Designing a minibinder against a Corynebacterium flavin reductase family protein

A site that mixes charged, polar and oily groups poses a chemical problem: each polar group a binder covers gives up water and needs a new partner, while each oily patch needs a close fit. Here that site belongs to a flavin reductase family protein from Corynebacterium, and the binder has 64 residues. All structures and outcomes are computed, so every change in binding is a prediction rather than a measurement.

Target sequence: MTSLQAGIENRRAFSVVPTPLVVAAALVDGQPAGMMIGSFVTHSLTPGLVSISVQRNSSSWPKLRDAGQIGISLISEKLRTIIPEFYRPSHERFTAVEWSAQGSGVILDDSPMAMVTEVISEIDAGDHLLVMLQITELNTLEDDEPGNQPIVFQQSIFRSMNA

Starting binder: MRRRLSRARRRAFSRAYREEAFRDFLSAFRRNLEGDGDGDFDFLDKLPLTPEGPRRFFEQLYRR

Predicted starting complex, target first:
Amino acid sequence: MTSLQAGIENRRAFSVVPTPLVVAAALVDGQPAGMMIGSFVTHSLTPGLVSISVQRNSSSWPKLRDAGQIGISLISEKLRTIIPEFYRPSHERFTAVEWSAQGSGVILDDSPMAMVTEVISEIDAGDHLLVMLQITELNTLEDDEPGNQPIVFQQSIFRSMNA
Amino acid sequence: MRRRLSRARRRAFSRAYREEAFRDFLSAFRRNLEGDGDGDFDFLDKLPLTPEGPRRFFEQLYRR
């Protein structure tokens, strides 16, 4: 079994595991840059620590890491239509979404939970890096509108929690 | 009651824009199959390897 074939089999097997969706983003040379990530996990409450897992061959991650502060925005139903933008070339991803900067951290204006973070550590995780991030700013919407319900990625489907 | 969308967001709903976005998506998908993919597109490995798979996946992003 080839390494590529084994990776495909694991990804299929893991697909039943639901994940949230976030966009990690920062200003790079004065312009927003970012990527969509399904491996967001909360860890510590005090201090506020979260993690993401990024592929080692990500073209965006080195730029985000070097920016200093990184925005993390939860993707909800209101933001569903921007998901396709993150399959576009990096310079096109933020043309159809409303965003704000806090320091170098870029957050999406309509996100029900957005944060500004700083990298604490990167840990080898095979073909990925596990990135520990400390929260420096937290912005939440306490509105329970259906548009604020998170999207869950599972079995290659961006599922609605509204049902 | 729908809020007015930004000009950029309204452009993103046009059919012409969607077809352009699909071409970019399909290009990224093909590079991933060839082992030359960008890790920014982590979800591409989960798509069915049928001729219809990439289009079907992409179109779900615009449904409801």

Substitutions are always in the binder. Each mutant is made from, and compared with, the parent sequence, meaning the best design so far.

Problem. What does Asp42Asn do in the loop between the binder's second and third helices?

Solution. It is predicted to destabilize the complex. Asp42 forms a salt bridge with target Arg11 and a hydrogen bond with target Gln55, whereas the mutant has no reliable pose. Asparagine keeps the shape but drops the charge, so the charge probably matters. The parent sequence stays.

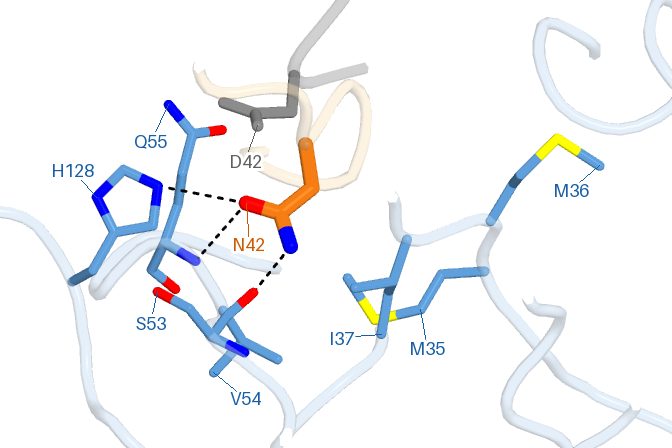
Asp42Asn near target Gln55 and His128, with the old side chain gray, the new one orange and target residues blue. In every panel, a dashed line is a polar contact in that particular model; the discussion ignores those that don't recur across predictions.

Problem. How does Glu20Met + Asp38Asn fare?

Solution. It underperforms in silico and is dropped. Glu20, in helix 2, pairs with target Arg88, and loop residue Asp38 hydrogen-bonds to target Ser59. The mutant cannot be placed with confidence. Removing either negative charge could be responsible.

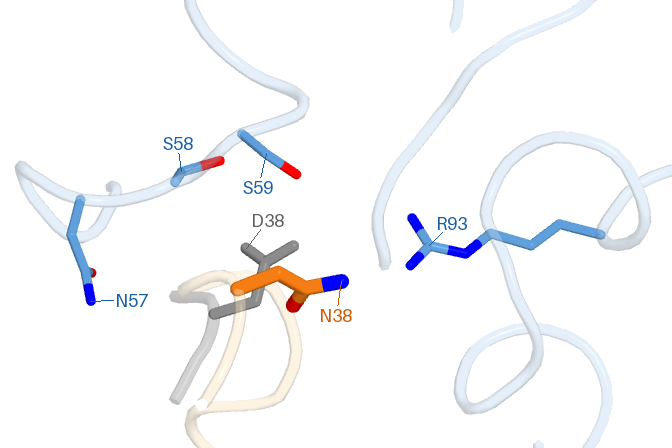
Asp38Asn beside target Asn57, Ser58, Ser59 and Arg93.

Problem. What follows from Ala12Arg + Lys46Leu?

Solution. The result is a predicted gain, and both substitutions enter the parent sequence. In helix 1, Ala12 only grazes the target, whereas Arg12 hydrogen-bonds to target Thr81 and the Ala96 backbone and lies against Ile82 and Glu85. In the loop, Leu46 makes lighter contact than lysine but removes a positive charge beside target Arg11. Both new bonds and reduced repulsion may contribute.

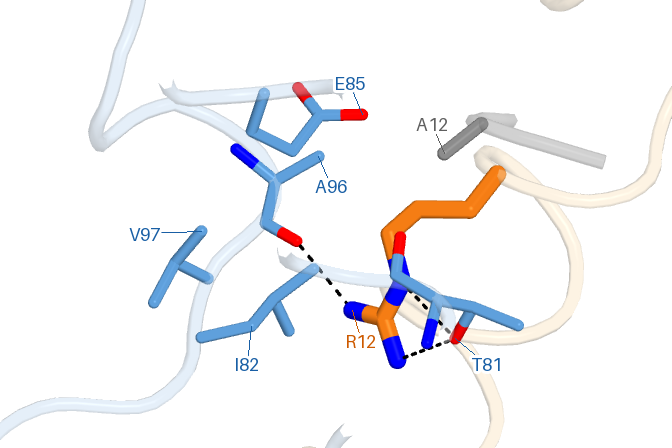
Ala12Arg among target Thr81, Ile82, Glu85 and Ala96.

Problem. What happens in the loop with Asp38Trp + Phe41Gln?

Solution. This mutant is inferior by the score and is set aside. Asp38 now bonds with target Ser59 and Arg93, but tryptophan finds no lasting partner. Phe41 rests on target Tyr87, while glutamine meets Asn57 instead, and the binder shifts. Losing the salt bridge or the aromatic packing could explain it.

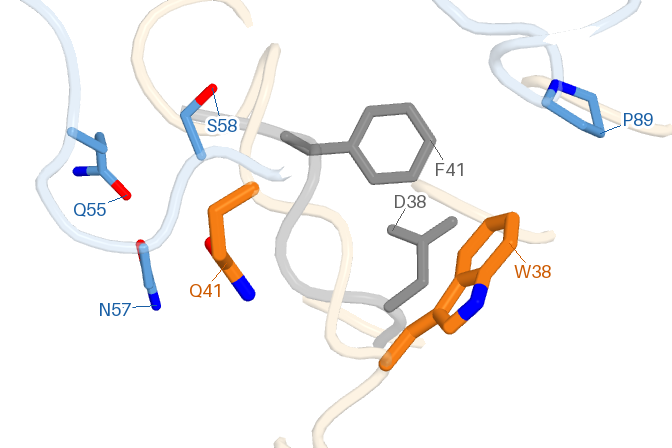
Phe41Gln + Asp38Trp near target Gln55, Asn57, Ser58 and Pro89, with the old binder laid onto the new pose.

Problem. What is the effect of Arg11Ala + Asn32Phe?

Solution. Predicted binding is essentially unchanged, so the parent sequence stands. The binder's Arg11, in helix 1, loses its hydrogen bond to the backbone of target Thr95, which suggests that bond is dispensable. Position 32, in helix 2, makes no steady contact with either side chain.

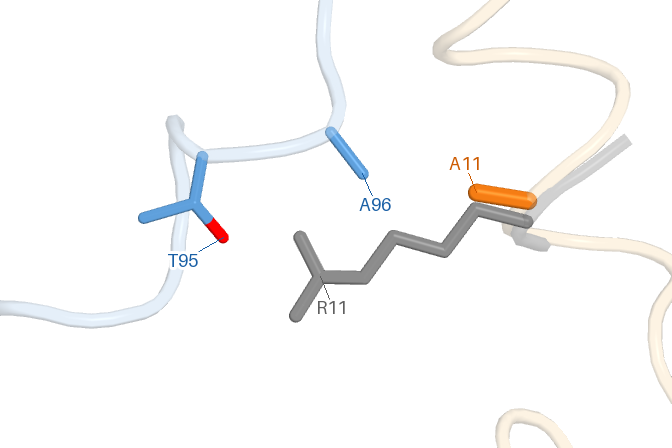
Binder Arg11Ala beside target Thr95 and Ala96.

Problem. How does Leu5Ala + Leu44Asp compare?

Solution. It gives a predicted loss and is not kept. Leu5, near the binder's N-terminus, touches target Glu98, and loop residue Leu44 sits against target Tyr87 and Phe153. Neither replacement holds a contact. Binder Phe43 gains packing, apparently without making up the difference.

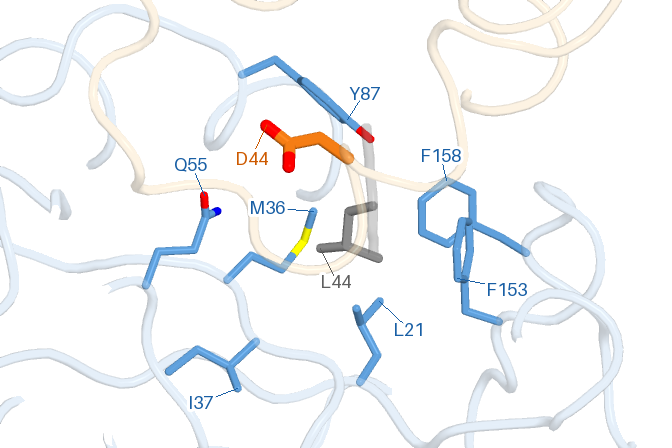
Leu44Asp near target Tyr87, Phe153 and Phe158.

Problem. What comes of Gly35Phe + Leu61Tyr?

Solution. The pair is predicted to destabilize the complex severely and is discarded. Loop residue Gly35 has no steady target contact, while Leu61, in helix 3, nestles against target Ile83, Pro84 and Phe158. No dependable pose remains. The loop may need glycine's flexibility, or the oily patch may reject a hydroxyl.

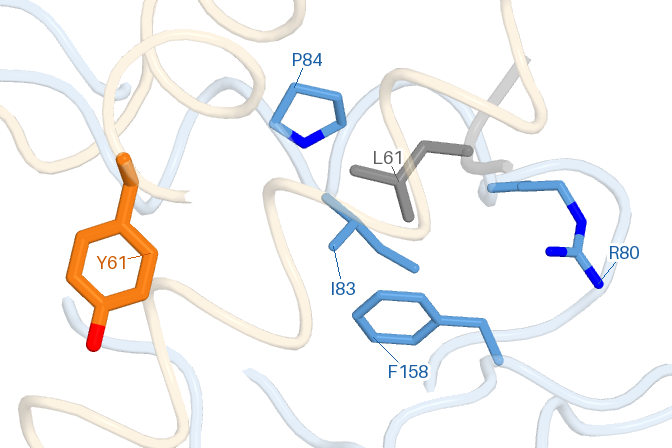
Leu61Tyr near target Ile83, Pro84 and Phe158, with the mutant laid onto the earlier design's pose.

Problem. What does Phe57Trp do in helix 3?

Solution. It scores level with the parent sequence, which is retained. Phe57 lies against target Phe153, Ser156 and Phe158. Tryptophan keeps Phe158, trades Phe153 for Tyr87 and hydrogen-bonds to the Ser156 backbone. Either aromatic ring seems to suit this spot.

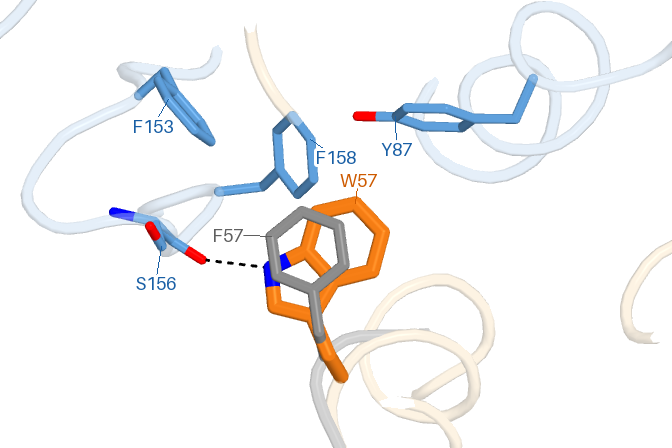
Phe57Trp among target Tyr87, Phe153, Ser156 and Phe158.

Problem. How does Asp40Ser + Phe57Leu perform?

Solution. A large predicted loss rules it out. Loop residue Asp40 hydrogen-bonds to target Ser58 and Ser60 and forms a salt bridge with Arg93, a network that short, neutral serine is unlikely to reproduce. Leucine also removes the ring at position 57. The pose becomes uncertain, and the two effects cannot be separated.

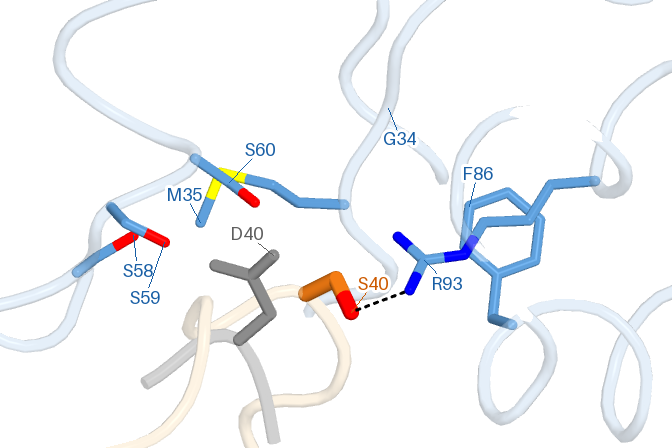
Asp40Ser near target Ser58, Ser60 and Arg93.

Problem. What about Leu44Glu alone?

Solution. It makes no clear difference in silico and is not adopted. Glutamate gives up leucine's contacts with target Tyr87 and Phe153, while binder Phe43 picks up target Leu21 and Met36. Leu44 therefore looks replaceable, and the earlier loss with Leu5Ala + Leu44Asp may reflect position 5 or something particular to aspartate.

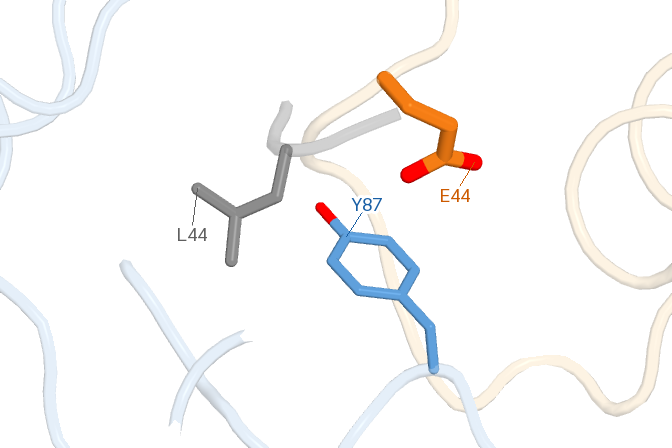
Leu44Glu beside target Tyr87, with the old binder laid onto the new pose.

Problem. What results from Gly39Gln + Phe57Val?

Solution. The mutant is far inferior by the score, lacks a trustworthy pose and is dropped. Loop residue Gly39 skims target Met35, Gln55, Asn57 and Ser58, where a side chain might crowd. Valine probably cannot span the aromatic patch as Phe57 does. Both aliphatic replacements at 57 accompany large losses, though neither is tested alone.

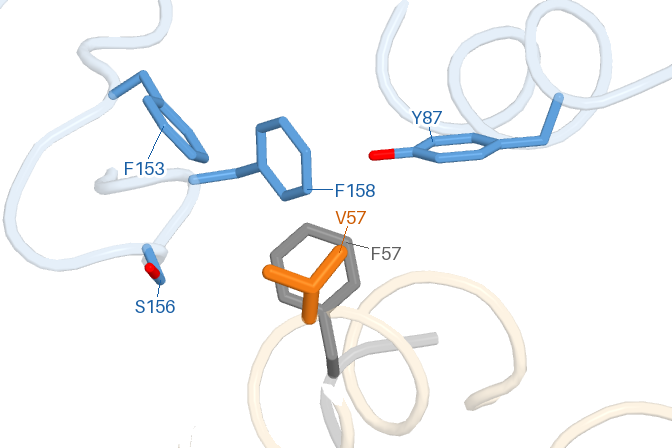
Phe57Val near target Tyr87, Phe153 and Phe158.

Problem. How does Arg9Glu + Asp24His fare?

Solution. It outperforms in silico and becomes the parent sequence. Position 9, in helix 1, only brushes target Lys78 before and after. In helix 2, Asp24 pairs with target Arg88 but also sits near the like charge of Glu92. Histidine gives up the salt bridge yet still rests on Arg88 and Pro89. Relief of repulsion may help, as may an acid near Lys78.

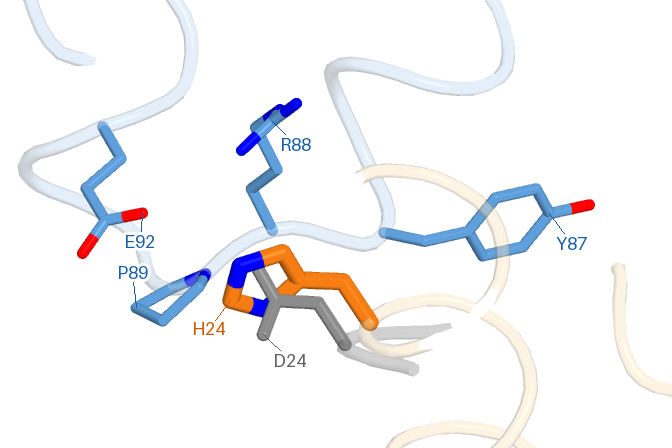
Asp24His near target Arg88, Pro89 and Glu92.

Problem. What does Phe13Arg do in helix 1?

Solution. It is predicted to stabilize the complex and is carried forward. Both side chains lie against target Thr81, so the contacts do not explain the gain. Arginine may simply suit a partly exposed position better.

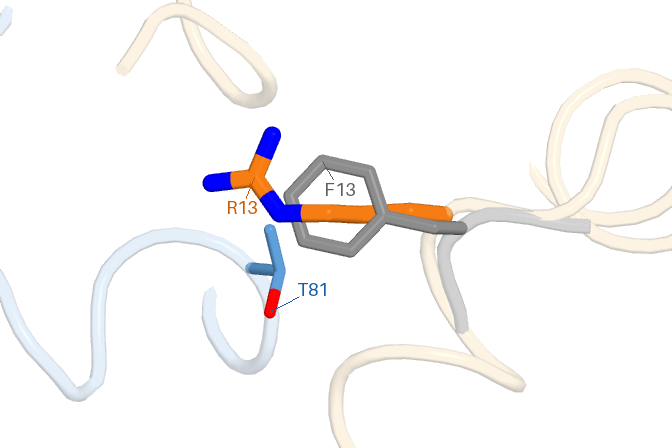
Phe13Arg beside target Thr81.

Problem. What is the effect of Leu46Lys + Arg63Glu?

Solution. The outcome is a predicted loss, so neither is kept. Leu46 now leans on target Arg11 and bonds through its backbone to target Ser156; lysine holds neither contact, perhaps repelled by that arginine. Near the binder's C-terminus, Glu63 loses a faint contact with target Arg80 and may share responsibility.

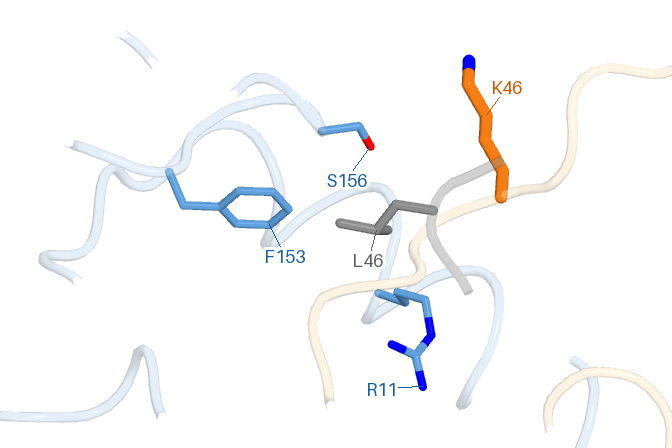
Leu46Lys near target Arg11, Phe153 and Ser156.

Problem. How does Asp38Leu + Phe58Trp compare?

Solution. It underperforms by a wide margin in silico and is discarded. Leu38 loses aspartate's bonds to target Ser59 and Arg93. In helix 3, Trp58 keeps the contact with target Pro84 and adds Tyr87. The lost polar bonds are a plausible cause, although the larger ring could also disturb the fit.

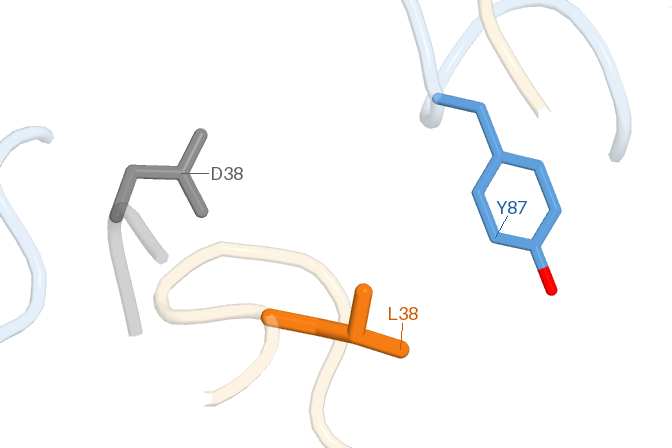
Asp38Leu with target Tyr87, the old binder laid onto the new pose.

Problem. What follows from Leu61Phe?

Solution. The score shows no real change, and leucine stays. Phenylalanine keeps target Ile83, Pro84 and Phe158 and adds Tyr87, while binder Phe57 and Tyr62 each lose packing. A ring evidently fits, so the loss with Gly35Phe + Leu61Tyr more likely involves the hydroxyl or position 35.

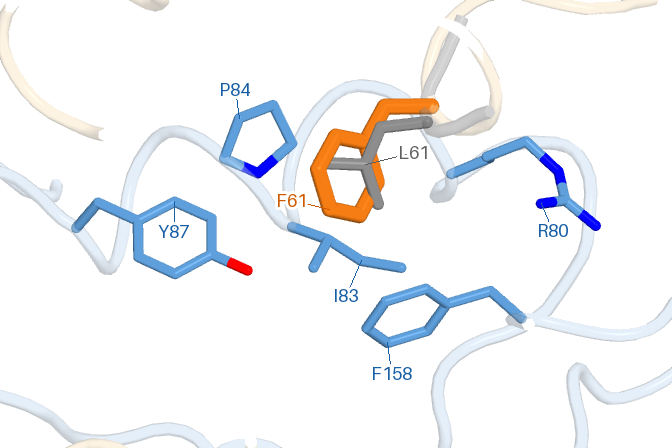
Leu61Phe among target Ile83, Pro84, Tyr87 and Phe158.

Problem. What does Asn32Phe do alone?

Solution. It is neutral in silico and is not adopted. Phenylalanine reaches target Arg11, where asparagine has no steady contact, but the backbone bond from binder Phe41 to target Gln55 disappears. These changes may offset each other.

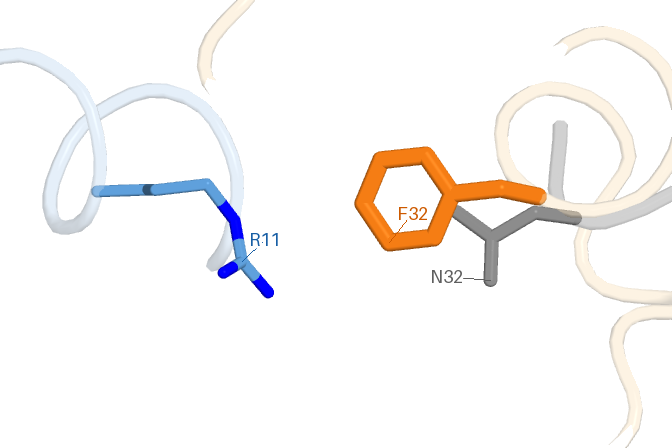
Asn32Phe beside target Arg11.

The best design carries Arg9Glu + Ala12Arg + Phe13Arg + Asp24His + Lys46Leu. It shows a large predicted gain over the start and has a confidently modelled interface.

Final binder: MRRRLSRAERRRRSRAYREEAFRHFLSAFRRNLEGDGDGDFDFLDLLPLTPEGPRRFFEQLYRR

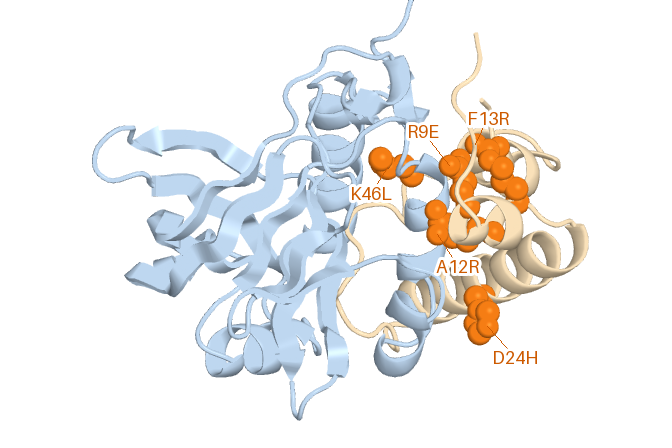
The final complex, with the target pale blue, the binder pale orange and side chains that differ from the start as orange spheres.

The predictions favor an acidic binder loop: Asp38 and Asp40 facing target Ser58 to Ser60 and Arg93, and Asp42 facing target Gln55 and His128. Only at Asp42 is the cost of removing the acid shown in isolation. They also favor nonpolar cover for the target's oily surface around Pro84, Tyr87, Phe153 and Phe158, supplied by binder Phe41, Phe43 and Phe58, an aromatic ring at 57, and leucine or phenylalanine at 61.

Along the binder's first two helices, the predictions favor arginines at 12 and 13 near target Thr81, with Glu20 and His24 against target Arg88. Binder positions 11, 32 and 44 appear more forgiving. The features to avoid, judging mostly from paired substitutions, are neutral replacements for those loop aspartates, aliphatic side chains at 57, bulk at glycines 35 and 39, and like charges beside target Arg11 or Glu92.